The starting design was a 77-residue helical minibinder, modelled with its first two helices lying against a loop-rich surface of cytidine deaminase from Actinomycetes.

Target sequence: MDATDGAQAAPGPRVDWEALRAAAREAAERAYVPYSRFPVGAAALVDDGRVISGCNVENASYGLTLCAECTLVGQLRMSGGGRLVAFACVDGAGGVLMPCGRCRQLLWEFGGPSLLVDSARGVVAMTEVLPDAFGPADLEDEARRAPEDDGARRAPGNDETRRAPAGRTGAGGVQE

Starting binder: NRPLTPEDRYLYLQAFRDVNDDELFRRVLRALDEAREARDALERVQRALRETREEGIISAEDYEALMEAAERILGRR

Modelled complex:
């Protein structure tokens, strides 16, 4: 008995994960990493079928260092934009890496909750990588619901900005 | 005690990136360059953290957060 129409024949884009990992390994060879000596490469499938890539680019003032995800997103914009559908990141030995906390938020911005992310434990959705992520839809939701929730709680405004955003990016930036 | 891996070095540098202080970074790089094993790296990095804290280069909050981050790197596999 062949599968019926309930087989979910196209639950998402077909992704050649090995080709994506190979592109990421190629990108890692271009990394500029005199300080960590740890090259990282990333590759992503875009919704129009392009494969784009990025590598980490370090700086002597280390806070200016760009992760492979940062340079990848730069390539996304420079090559025509679009939405990320699948993402893989590897070290110089070809081992699969998870994005750091800062870069998980970056990937959320350009891929959203359905972005598929390669991991050592298999392919996972971006919602598993960064659950409850803040994104563009949250800004739209706040604008729409502010009047109804205005009773005891303010809409986003000056009082919320006094809590400096350090707790989300600065405190959570440590990788394991 | 286990060997210091290239990934350990990378994770230390990523953890300290957001403090964005060139003198802390210089001392952490030196600590990692001199270390041979993971525990030796941790001890050297913690010394750099204590020294930069005592010299007023980093805040008490950054010191505490970075000490915890450094210990987590030692505990990973």
């Amino acid at each position: 008995m062949d599968a019926t129409d309930g087989a979910q024949a196209a639950p998402g884009p077909r992704v050649d994960w090995e080709a994506l990992r190979a592109a990421a390994r190629e990108a890692a060879e271009r990394a500029y990493v005199p300080y960590s000596r740890f090259p990282v490469g990333a590759a992503a499938l875009v919704d129009d079928g392009r494969v784009i890539s990025g590598c980490n680019v370090e700086n002597a003032s280390y806070g200016l260092t760009l992760c492979a995800e940062c340079t990848l997103v730069g390539q996304l914009r420079m090559s025509g934009g679009g939405r990320l559908v699948a993402f893989a990141c590897v070290d110089g030995a070809g081992g699969v890496l998870m994005p750091c906390g800062r870069c998980r938020q970056l990937l959320w911005e350009f891929g959203g909750p359905s972005l598929l992310v390669d991991s050592a434990r298999g392919v996972v959705a971006m919602t598993e990588v960064l659950p409850d992520a803040f994104g563009p839809a949250d800004l739209e939701d706040e604008a729409r619901r502010a009047p109804e929730d205005d009773g005891a709680r303010r809409a986003p405004g000056n009082d919320e900005t006094r809590r400096a955003p350090a707790g989300r990016t600065g405190a959570g930036g440590v990788q394991e | 005690n286990r060997p210091l891996t290239p990934e350990d070095r990378y994770l230390y540098l990523q953890a300290f990136r957001d403090v964005n202080d060139d003198e802390l970074f210089r001392r952490v790089l030196r600590a990692l360059d001199e270390a041979r094993e993971a525990r030796d790296a941790l001890e050297r990095v913690q010394r750099a953290l204590r020294e930069t804290r005592e010299e007023g280069i980093i805040s008490a909050e950054d010191y505490e957060a970075l000490m915890e981050a450094a210990e987590r790197i030692l505990g990973r596999r």

All structures and outcomes here were computed, so they are plausible predictions that no experiment has checked.

On the binder's first helix, E7 and Y10 rested against target F38, R9 hydrogen-bonded to the backbone of target Y35, and L13 touched target S36 and Y62. Binder R17 and D18 lay near target R102. On the second helix, D22 hydrogen-bonded to target S61, F25 and L29 leaned on target Y35, and D33 formed a salt bridge with target R37. Each trial altered the best design so far, the incumbent.

## Trial 1: L13K

L13K was predicted to impair binding severely. Leucine had sat against target S36 and Y62, whereas the lysine variant could not be placed reliably. Burying a charge there probably cost too much.

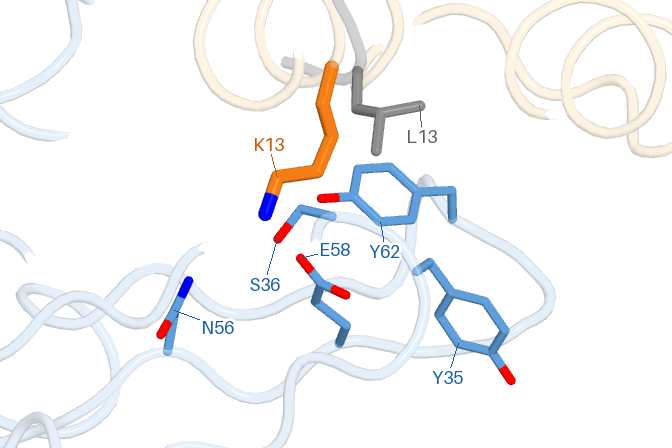
L13K laid onto the earlier pose, with the old side chain gray, the new one orange, and target residues including Y35, S36 and Y62 blue. Throughout, dashed lines are the polar contacts of just the one model drawn; the text goes by what most predictions agree on, which may be fewer bonds.

## Trial 2: R9Q/L11T

R9Q/L11T gave a poorer predicted binder, with no dependable binding arrangement. Binder R9 had bonded to the backbone of target Y35, while binder L11 had no lasting contact. Losing arginine may have mattered, but threonine also suits helices less than leucine does, and neither substitution was tried alone.

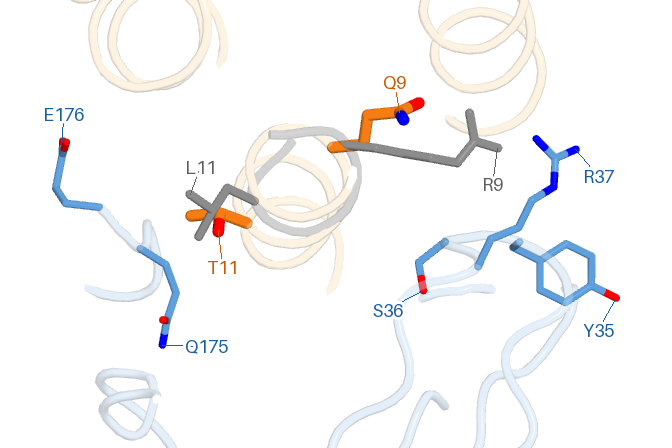
R9Q/L11T laid onto the earlier pose, with target Y35, S36 and R37.

## Trial 3: E7R

E7R left predicted binding about the same and was not kept. Arginine lay against target F38 as glutamate had, suggesting that this contact cared little about charge. The binder shifted, its N20 leaving target G63 and its D22 leaving target S61.

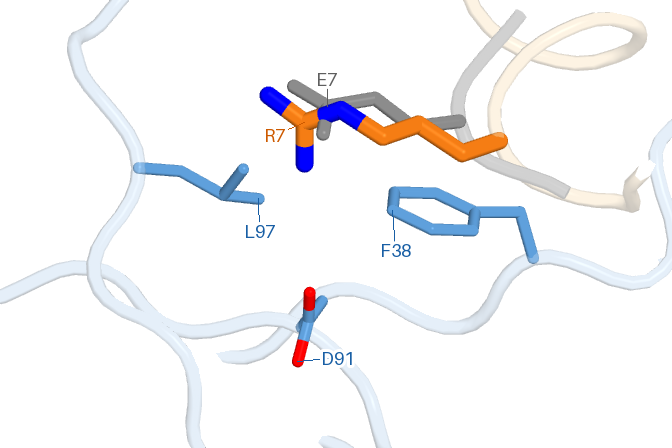
E7R with target F38, D91 and L97.

## Trial 4: P6N/E7R

P6N/E7R was predicted to improve binding and became the incumbent. Proline had only grazed target F38; in a shifted pose, asparagine met target R37 and hydrogen-bonded to its backbone. Binder R7 stayed against target F38. Since E7R alone had been neutral, P6N probably supplied the gain, at least alongside that arginine.

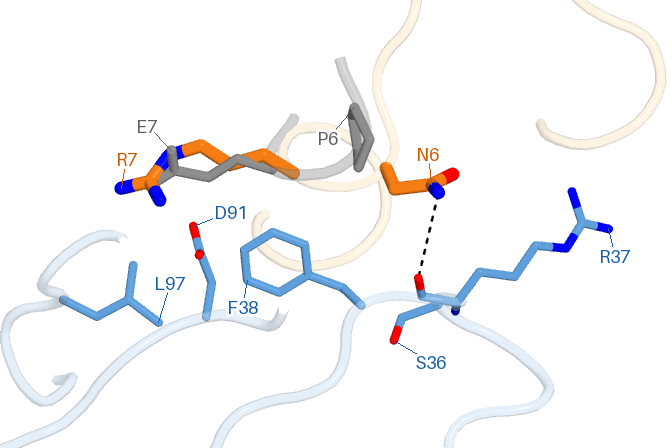
P6N/E7R with target S36, R37 and F38.

## Trial 5: L13Y

L13Y made no appreciable difference to predicted binding, so leucine stayed. Tyrosine touched the same target residues, Y35, S36 and Y62. Binder D18 gained a salt bridge to target R102, perhaps offsetting the loss of binder R9's backbone hydrogen bond and binder Y10's contact with target S36.

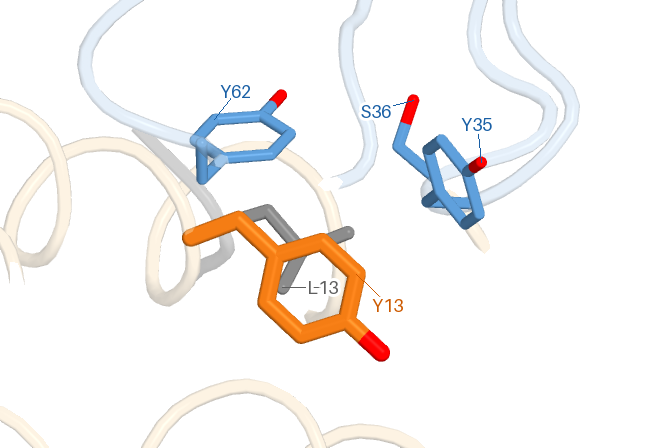
L13Y with target Y35, S36 and Y62.

## Trial 6: L13M

With L13M, predicted binding was again level, and the incumbent stood. Methionine preserved leucine's contacts, while a shift brought binder R17 against target T65. The site seemed to accept largely nonpolar side chains of different shapes.

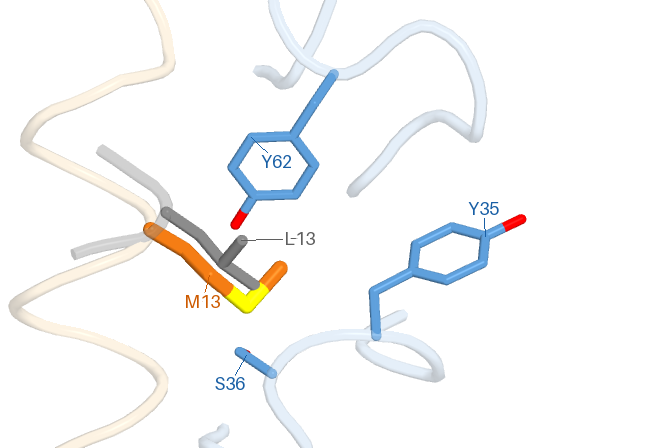
L13M with target Y35, S36 and Y62.

## Trial 7: Y10R/L13A

Y10R/L13A was a far poorer predicted binder and had no trustworthy placement on the target. Tyrosine had covered target S36, F38 and V40, and leucine target Y35, S36 and Y62. Trading a ring for a charge while shortening its neighbour plausibly stripped away central packing, though the blame cannot be divided.

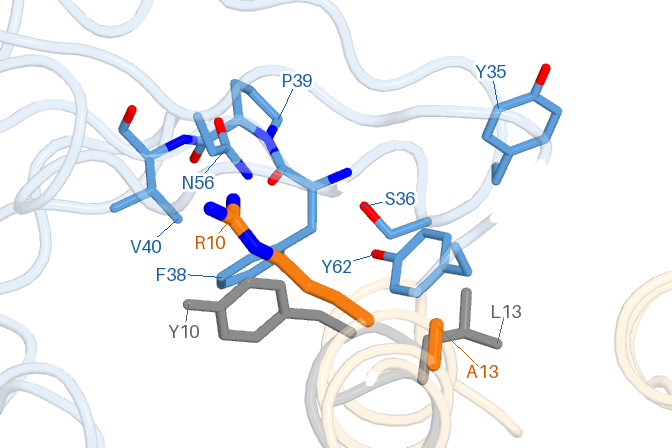
Y10R/L13A laid onto the earlier pose, with target Y35, S36, F38, V40 and Y62.

## Trial 8: R17Q

R17Q was predicted to leave binding much as it was, and was set aside. Arginine had touched target Y62 and R102, putting like charges close together. Glutamine instead hydrogen-bonded to target R102 as the binder moved. That friendlier pairing may have been cancelled by lost packing against the tyrosine.

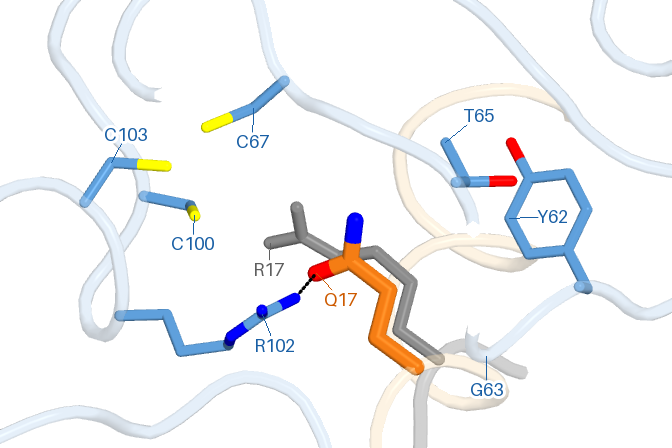
R17Q with target Y62, G63, T65 and R102.

## Trial 9: R17V/D22T

R17V/D22T produced a comparable predicted binder, and neither substitution was retained. In a shifted pose, valine only brushed target Y62, G63 and R102, and threonine lacked aspartate's hydrogen bond to target S61. Neither original side chain appeared essential, although relief of charge repulsion could have masked a loss.

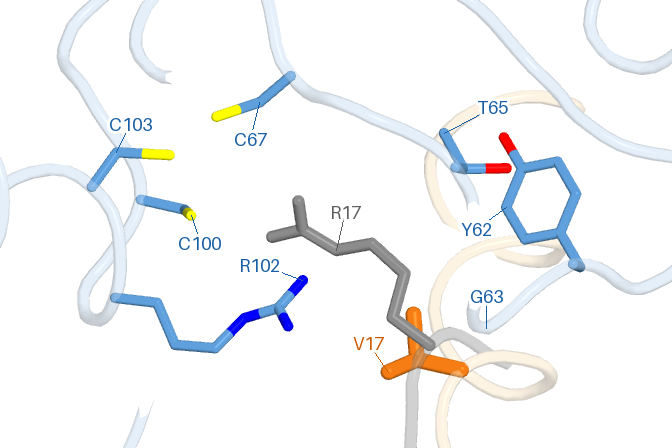
R17V with target Y62, G63, T65 and R102.

## Trial 10: N6M

N6M was predicted to impair binding. Methionine still reached target R37, but the backbone hydrogen bond disappeared and the binder moved. This supported the idea that asparagine's polar amide offered something that contact alone did not.

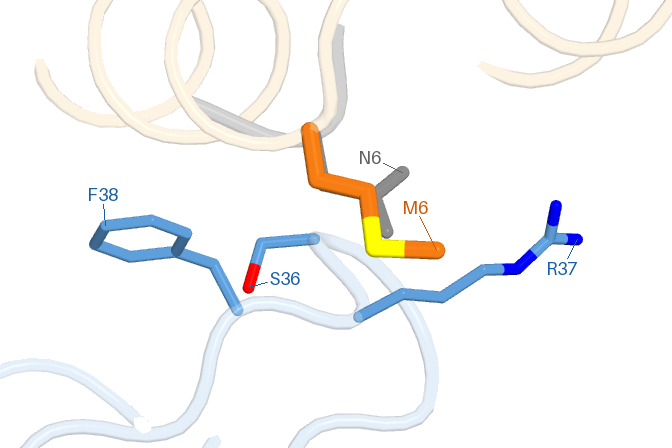
N6M with target S36, R37 and F38.

## Trial 11: L29I

L29I yielded a better predicted binder and was carried forward. Both side chains rested on target Y35, so the contacts did not explain the gain. Isoleucine, branching closer to the backbone, may have fitted the ring more snugly.

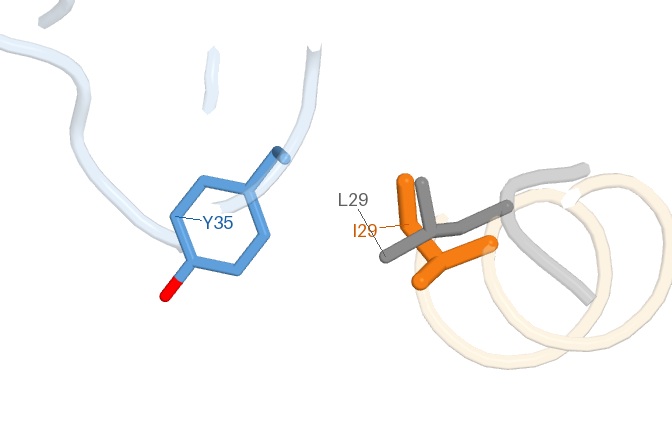
L29I with target Y35.

## Trial 12: I29R

I29R was predicted to impair binding greatly, and isoleucine stayed. Arginine also touched target Y35, so the contact itself survived. Presumably this spot preferred a compact hydrophobic group to a long, charged one that needs hydration.

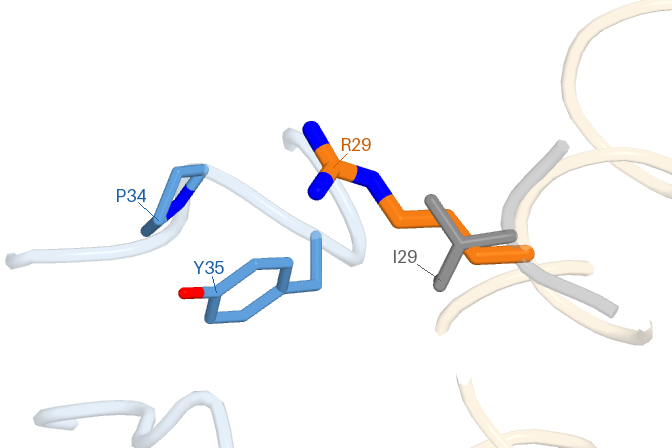
I29R with target P34 and Y35.

## Trial 13: R17K

R17K had little effect on predicted binding and was not adopted. Lysine lay against target Y62 and T65, no longer crowding target R102. Once more, escaping the like charge brought no net benefit.

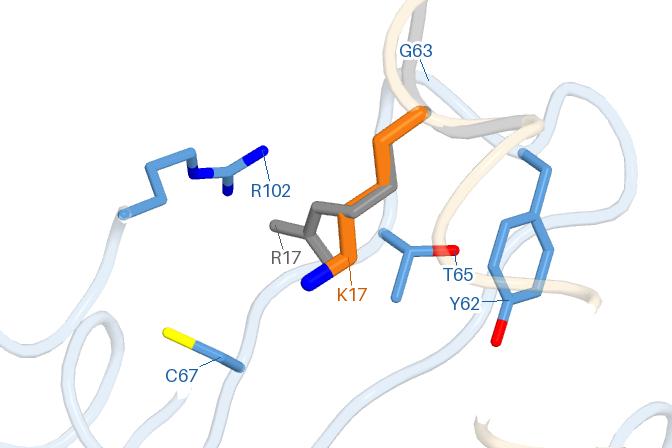
R17K with target Y62, T65 and R102, the old binder laid onto the new pose.

## Trial 14: N6A/L11Y

N6A/L11Y made a much poorer predicted binder. Alanine touched target F38 but lost the hydrogen bond to target R37, and tyrosine merely skimmed target L97. The binder shifted: its D22 gained a bond to target S61, but its R9, F16 and F25 slipped off target R37, Y62 and A60, respectively. The missing amide echoed N6M, though L11Y may have contributed.

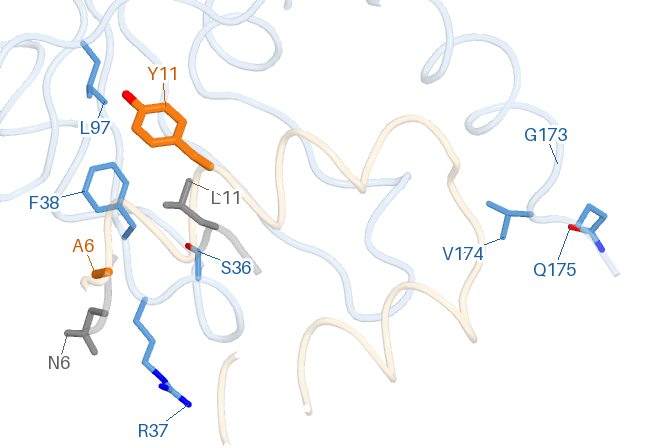
N6A/L11Y with target S36, R37, F38 and L97.

## Trial 15: F16I

F16I was predicted to improve binding and joined the incumbent. Phenylalanine had touched target Y62, yet isoleucine made no persistent contact. The binder resettled, bringing its R17 against target G63 and T65 and its N20 against target G63, while its R9 lost packing with target S36 and R37. The benefit was probably indirect, with removal of the ring allowing a closer fit nearby.

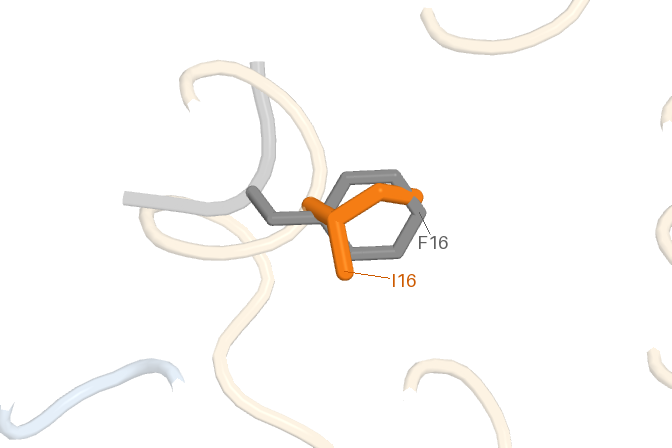
F16I with the old binder laid onto the new pose and no target residue near enough to draw.

## Trial 16: F25Y

F25Y was a poorer predicted binder, so phenylalanine remained. It had nestled against target Y35, A60 and Y62; tyrosine instead met target S61, Y62 and G63, hydrogen-bonding to the glycine's backbone. The shift restored binder R9's packing and binder D18's salt bridge but undid the contacts gained with F16I. Accommodating the hydroxyl apparently cost more than its bond returned.

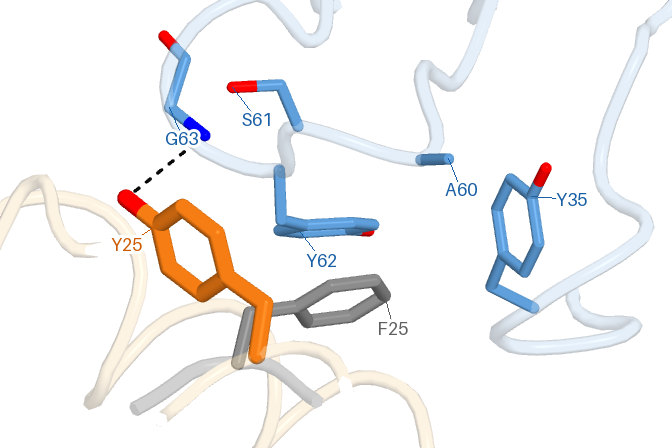
F25Y with target Y35, A60, S61, Y62 and G63.

## The final design

The best design carried P6N/E7R/F16I/L29I and was a far better predicted binder than the start, with a confidently modelled interface.

Final binder: NRPLTNRDRYLYLQAIRDVNDDELFRRVIRALDEAREARDALERVQRALRETREEGIISAEDYEALMEAAERILGRR

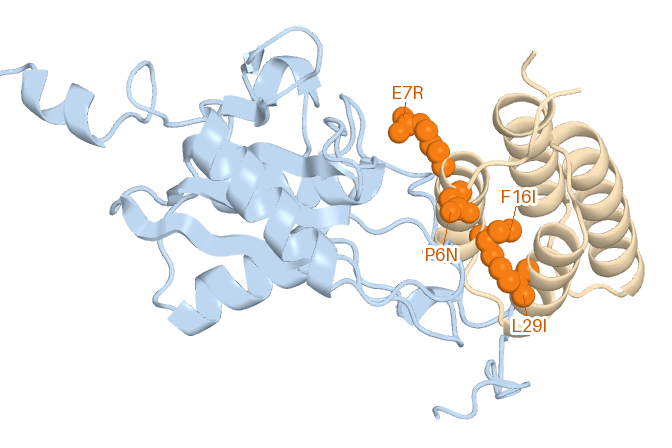
The final complex, with the target pale blue, the binder pale orange and the substituted side chains as orange spheres.

The predictions favored a largely nonpolar core against target Y35, F38 and Y62. On the binder, that meant tyrosine at 10 (never varied alone), leucine, methionine or tyrosine at 13, phenylalanine at 25 and isoleucine at 29. At 16, isoleucine was preferred to phenylalanine, even without steady target contact.

Around that core, they favored hydrogen bonds to the target's loop backbone, from binder N6 and, less certainly, R9. Binder D33's salt bridge to target R37 was present at the end but untested, while binder positions 7, 17 and probably 22 were tolerant. The changes to avoid, by these predictions, were a positive charge at 13 or 29, an added hydroxyl at 25, loss of the amide at 6, and giving up the packing at 10 and 13 together.